Reading a nanobody interface on a bacterial calcium-binding protein

The target is a bacterial calcium-binding protein with this sequence: MIEEATVDAYNDEEQASGFLTMIQDHLPCSFTALVVGEPVQVVGFDFGEPYETIVMAVCRRKGKRYKINVTTLEWPGPPPQGAEWIEAYRAWLRGT

The starting design is a 119-residue nanobody: QVQLAETGGGLVQPGGARTLSCAASESISSFNSMGWYRQAPGKPRELVAEIFRNGNIDYGDSLKGRFTISRDNAANTVNLQMNNLAPEDTALYYCNANRLLIGKNEDYWGQGTQVTVSS

A model of the two together, with the target as the first chain:
Amino acid sequence: MIEEATVDAYNDEEQASGFLTMIQDHLPCSFTALVVGEPVQVVGFDFGEPYETIVMAVCRRKGKRYKINVTTLEWPGPPPQGAEWIEAYRAWLRGT
Amino acid sequence: QVQLAETGGGLVQPGGARTLSCAASESISSFNSMGWYRQAPGKPRELVAEIFRNGNIDYGDSLKGRFTISRDNAANTVNLQMNNLAPEDTALYYCNANRLLIGKNEDYWGQGTQVTVSS
Repeated sequence: MIEEATVDAYNDEEQASGFLTMIQDHLPCSFTALVVGEPVQVVGFDFGEPYETIVMAVCRRKGKRYKINVTTLEWPGPPPQGAEWIEAYRAWLRGT
Repeated sequence: QVQLAETGGGLVQPGGARTLSCAASESISSFNSMGWYRQAPGKPRELVAEIFRNGNIDYGDSLKGRFTISRDNAANTVNLQMNNLAPEDTALYYCNANRLLIGKNEDYWGQGTQVTVSS
């Protein structure tokens, strides 16, 4: 998982971009997640700031979109398809 | 700047059907999602339908079964088929396109097209 997401990546920014790509490719949107116990629809994944490479979930609630750190997501039931890529990202963050 | 142009609005009798079309100034494949929202007088804007790049579709809660969203890549449009229209469907209908760029979230809106269901 981590090796697959970081293939040909030379620094943390390139490695984070690899995780964004794998998460985008493997977690089909939309799906329901919990953010601090509240249900939201996850509609995409992106970075938070132009020069910071933090993987974010794009959430929709009441017709509005906002970004939240992808590691904040919890699942109301079984994890969505591809959720293991978010777990790989969490593991990568712990080792960096 | 991305431009979205809605067509297909107008007056319709209750029980009638109408198709809205949204043409984009860039390839619709460049967006993470495209969709339709509506706003009736005195109410907040609400989701009608959203279609994602992977083909997944979300519909607004009150619209299940009557409305269908689709993409037409050849025409470069996103279309909303509305069936069995009722007076509560009277609203200004907006096309939306969302593009996720690294470090950016771009939202584009059309000017809206009015759908009026006579009572």

Every structure and binding effect described here is computed, and none is measured. Residues are numbered sequentially along each chain, not by an antibody scheme.

The nanobody sits against the target's strands and neighboring loops. In CDR2, Glu50 forms salt bridges with target Arg60 and Arg65, while Asp58 pairs with Arg60 and hydrogen-bonds to Ser30. Binder Phe52 rests on target Ser30 and Val43, and binder Asn54 and Asn56 hydrogen-bond to the backbone of target Cys29. In CDR3, Asn96, Asn98 and Asp107 gather around target Arg65, while Leu100 and Ile102 lie against target Gly44 and Phe47, respectively. Each variant is compared with the working design, the best one so far.

1. With F52Y, the binder is predicted to bind the target less avidly. The original CDR2 ring lies against target Ser30 and Val43, and tyrosine adds only a hydroxyl. The variant has no reliable pose, but a plausible inference is that this site accommodates extra length and polarity poorly.

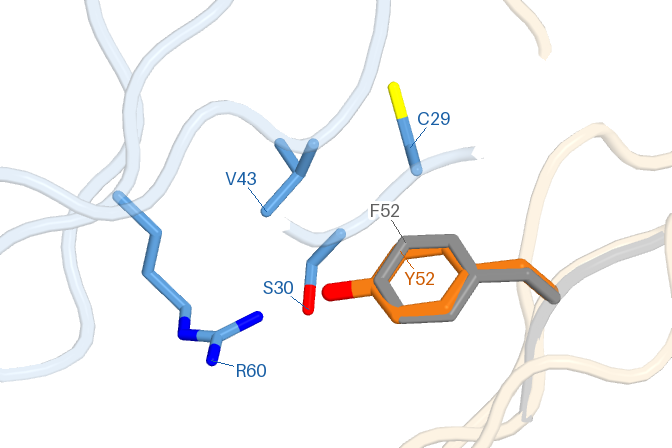
F52Y laid onto the earlier pose near target Ser30 and Val43, with the old side chain gray, the new one orange and target residues blue. Throughout, dashed lines are the polar contacts of just the one model drawn; some don't hold up in repeat predictions, and the text doesn't count them.

2. In our computational screen, D58V is predicted to weaken binding greatly. Valine can replace neither the aspartate's hydrogen bond to target Ser30 nor its salt bridge with Arg60. No dependable pose emerges, and losing both polar links is a likely cause.

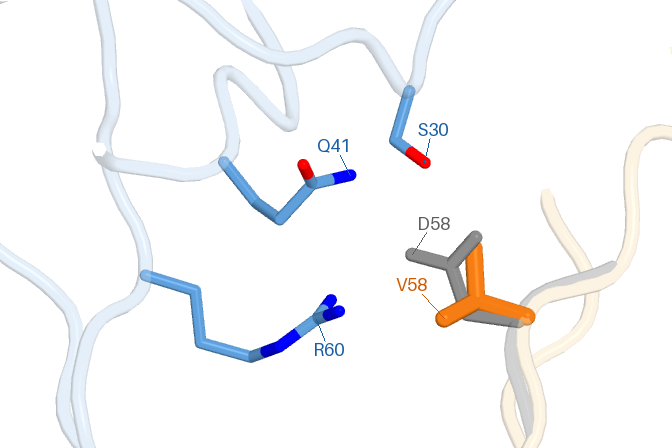
D58V laid onto the earlier pose beside target Ser30, Gln41 and Arg60.

3. The binder with N98E is a weaker predicted hit than the working design. Asn98 in CDR3 rests against target Arg65, so an acid might seem suitable, yet the variant's placement is uncertain. Binder Glu50 and Asp107 already pair with that arginine, and another carboxylate may crowd like charges together.

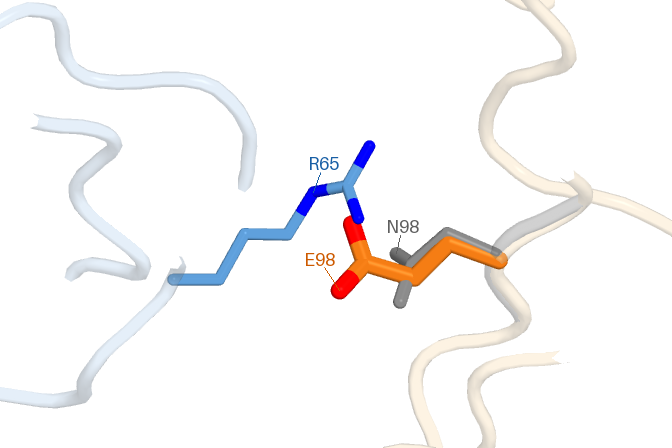
N98E laid onto the earlier pose next to target Arg65.

4. With D58Y, the binder is expected to hold the target less tightly. Tyrosine can hydrogen-bond, but it is bulky and lacks the charge that pairs with target Arg60. Although no trustworthy pose is available, the result suggests that a polar group alone cannot replace this aspartate.

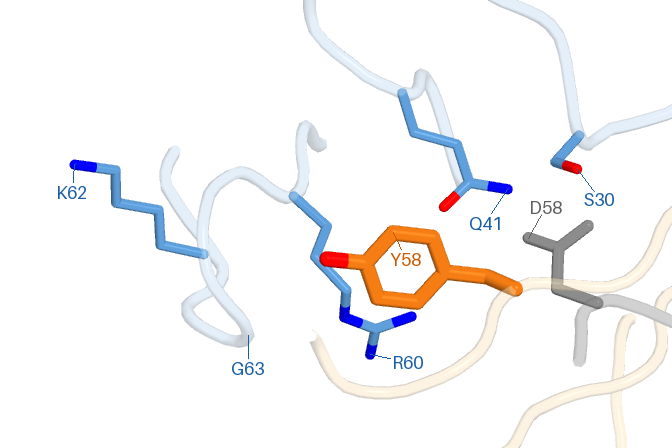
D58Y with target Ser30, Gln41, Arg60, Lys62 and Gly63.

5. In the screen, N96E/G103Y is predicted to weaken binding. Before the change, Asn96 hydrogen-bonds to target Arg65, and Gly103 only grazes the stretch from target Asp46 to Pro50. The variant has no well-defined pose. Extra charge near the arginine or bulk in the CDR3 loop could be responsible, and the pair cannot be separated.

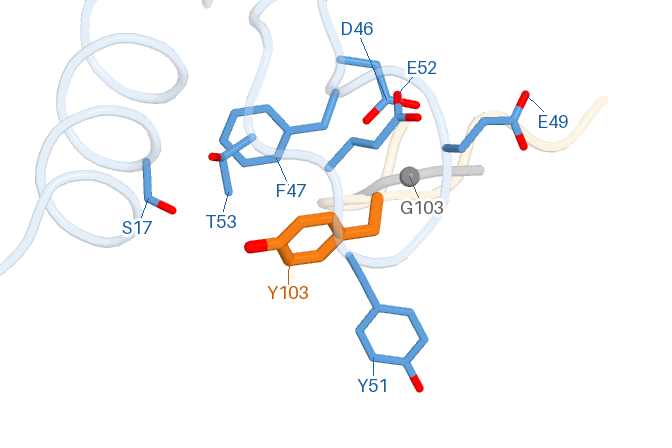
G103Y with nearby target residues including Asp46, Phe47, Glu49 and Tyr51.

6. The binder with N96W is predicted to be a hit comparable to the working design. Tryptophan lies against target Arg65 in place of the asparagine's hydrogen bond, and binder Asn56 gains a bond to the backbone of target Pro28. However, binder Asn98 loses its contact with Arg65, and Asp107 its salt bridge. Gains and losses appear to cancel, so the starting design stays.

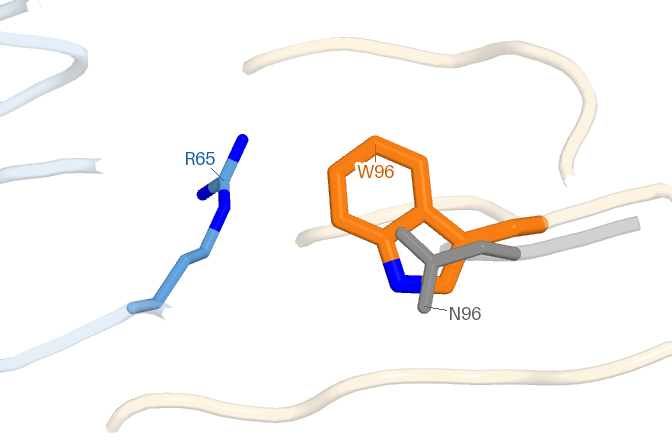
N96W beside target Arg65.

7. With E50D, the binder is modelled as gripping the target less firmly. Glu50 reaches both target Arg60 and Arg65, and aspartate keeps its charge on a side chain one carbon shorter. The pose becomes uncertain, suggesting that reach matters as well as charge.

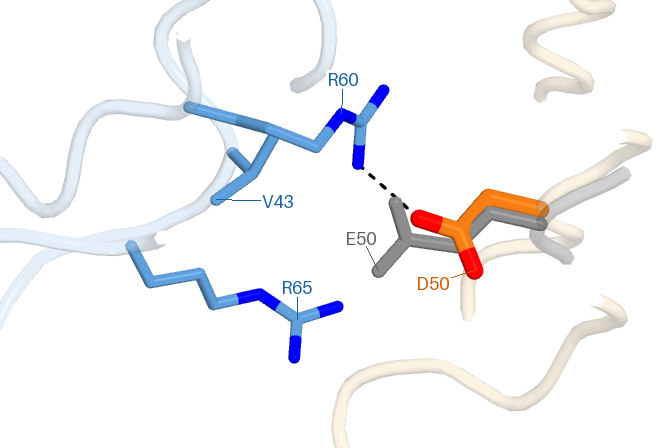
E50D with target Val43, Arg60 and Arg65.

8. Our screen predicts that R53K strengthens binding. Neither arginine nor lysine at this CDR2 position keeps a steady contact with the target, so the contacts do not explain the gain. R53K is carried forward into the working design.

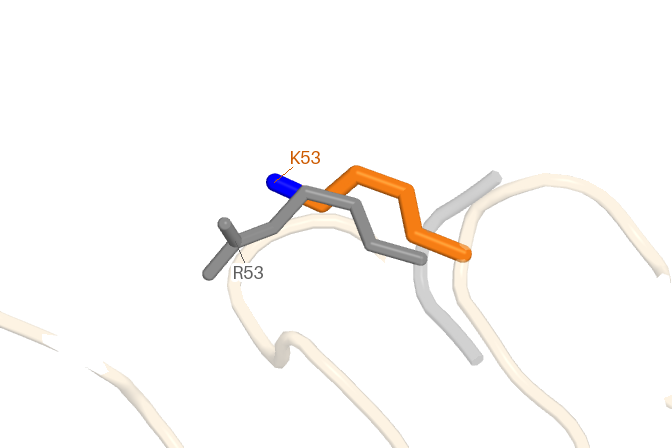
R53K, with no target residue close enough to be drawn.

9. The binder with F52R is a far weaker predicted hit than the working design. Here Phe52 covers target Cys29, Ser30 and Val43, whereas the arginine variant finds no convincing pose. A flexible, positive side chain probably suits this patch poorly, especially near target Arg60. Together with F52Y, this points to a preference for a nonpolar ring.

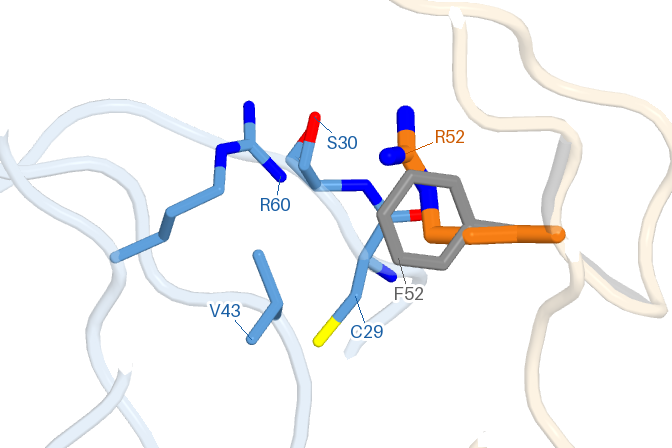
F52R laid onto the earlier pose near target Cys29, Ser30, Val43 and Arg60.

10. With N56E, the binder is expected to bind much less avidly. Asn56 touches target Cys29 and hydrogen-bonds to its backbone. Glutamate is longer, charged and normally unable to donate a hydrogen bond, which may explain the result, though there is no reliable pose to inspect.

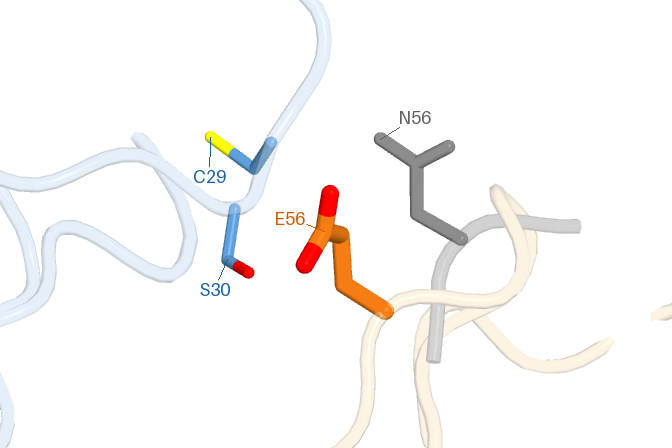
N56E near target Cys29 and Ser30.

11. In the screen, L101I/K104F is predicted to strengthen binding. Both CDR3 positions only brush target Asp46 before and after, and Phe104 also grazes target Lys67. Binder Leu100 loses its contact with target Gly44. These changes do not explain the gain, and neither substitution can take sole credit. Both join R53K in the working design.

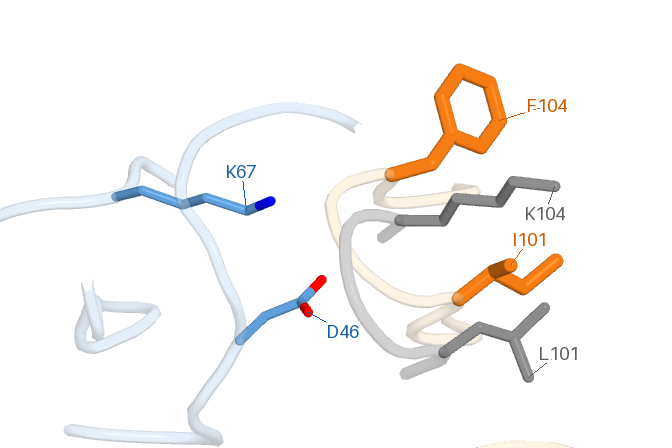
L101I/K104F with target Asp46 and Lys67.

12. The binder with G103H is a weaker predicted hit than the working design. Gly103 now hydrogen-bonds through its backbone to target Asp46. Histidine keeps that bond, leans on target Phe47 and bonds to the backbone of Glu49, while binder Leu100 regains target Gly44. The added contacts do not account for the outcome. Perhaps the loop needs glycine's conformational freedom, which would also fit the G103Y-containing variant.

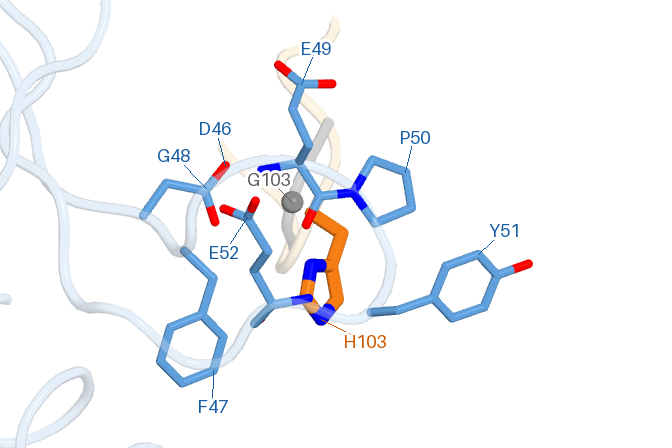
G103H beside the target stretch from Asp46 to Glu52.

13. With E50D, this time added to the updated working design, the binder is predicted to bind far less avidly. Again the shorter acid replaces a glutamate bridging target Arg60 and Arg65, and again no credible pose results. A predicted loss in both backgrounds supports the inference that length matters here.

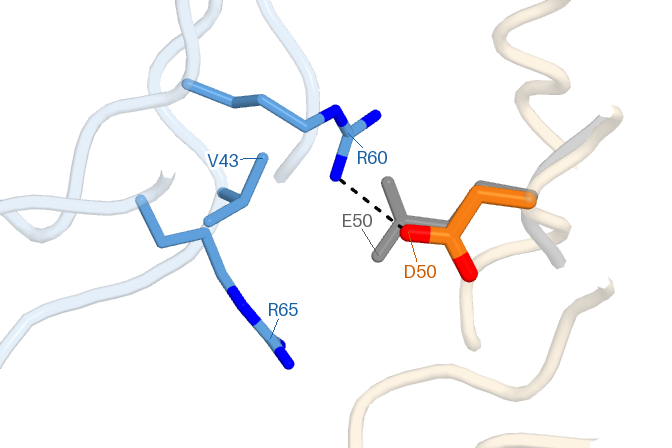
E50D in the updated design, with target Val43, Arg60 and Arg65.

14. Our screen predicts that D58S/L100Q weakens binding. The pose shifts, and Ser58 hydrogen-bonds to target Gln41 in place of the aspartate's links to Ser30 and Arg60. Leu100 had rested on target Val58, whereas Gln100 meets target Gln24 and bonds to the backbone of Phe45. Binder Tyr37 trades target Gly63 for a hydrogen bond to Arg60, and binder Phe52 and Asn54 settle against target Cys29. Binder Asn56 and Asn96 lose their hydrogen bonds. The missing acid fits the earlier position 58 results, but either substitution could contribute.

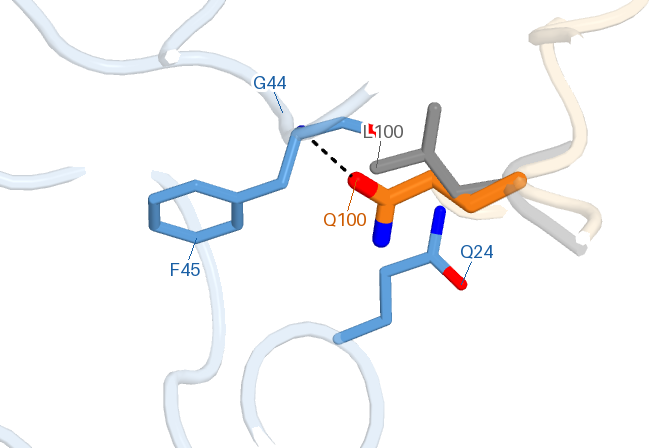
L100Q with target Gln24, Gly44 and Phe45, the old binder laid onto the new pose.

15. The binder with I102Y is a far stronger predicted hit than the working design. Isoleucine contacts target Phe47, while tyrosine spans both Phe47 and the helix residue Leu20 and hydrogen-bonds through its backbone to target Asp46. Binder Ile101 gains a backbone bond to Asp46 too, and Leu100 now lies against target Gly44 and Asp46. The larger ring seems to cover the hydrophobic patch better and seat the whole loop. I102Y is carried forward.

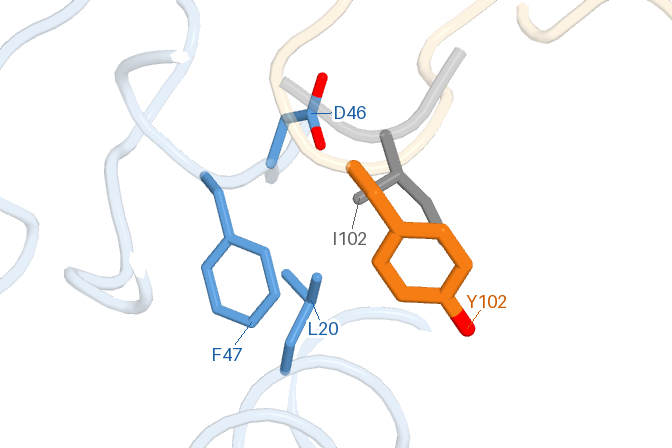
I102Y with target Leu20, Asp46 and Phe47.

16. With N54Y/F104T, the binder is predicted to bind less avidly. Tyr54 exchanges the asparagine's bond to the target Cys29 backbone for one to the Gln24 backbone, and rests on Pro28. Binder Asn56 gains contact with target Cys29 and a bond to the Ser30 backbone. Phe104 by now lies against target Pro50 and Tyr51, whereas the smaller threonine only skims Asp46 and Pro50. Binder Ile101 also loses its bond to Asp46. A looser CDR3 may outweigh the CDR2 gains, but neither substitution is tested alone.

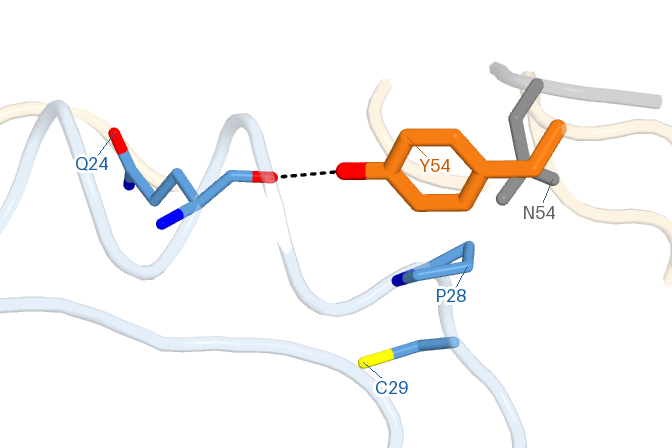
N54Y with target Gln24, Pro28 and Cys29.

The best design overall is variant 15, carrying R53K/L101I/I102Y/K104F. Its interface is modelled with confidence, and it is predicted to bind far better than the starting design.

Its sequence is: QVQLAETGGGLVQPGGARTLSCAASESISSFNSMGWYRQAPGKPRELVAEIFKNGNIDYGDSLKGRFTISRDNAANTVNLQMNNLAPEDTALYYCNANRLIYGFNEDYWGQGTQVTVSS

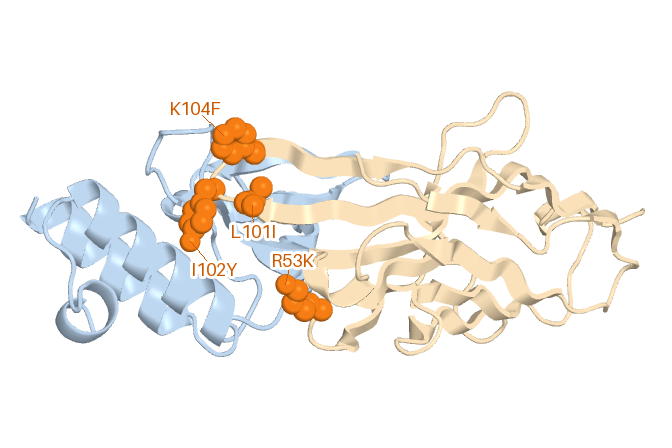
The final complex, with the target pale blue, the binder pale orange and side chains that differ from the start as orange spheres.

The predictions favor a binder that meets target Arg60 and Arg65 with well-placed acids: a full-length glutamate at 50 and an aspartate at 58, accompanied by Asp107. Beside them, they favor a nonpolar ring at 52 over target Ser30 and Val43, and a small neutral amide at 56 against the Cys29 backbone, which binder Asn54 also bonds.

In CDR3, the clearest preference is for tyrosine at 102, spanning target Leu20 and Phe47, while the backbone of binder residues 101 to 103 engages target Asp46. Glycine is preferred at 103. Ile101 and Phe104 are supported as a pair, with the ring lying on target Pro50 and Tyr51, and Lys53 is favored without an evident contact.

The predictions argue against shortening Glu50, removing the charge at 58, adding polarity at 52, placing glutamate at 56 or 98, and putting a ring at 103. Neither a complementary charge nor an extra contact is enough in itself to improve predicted binding.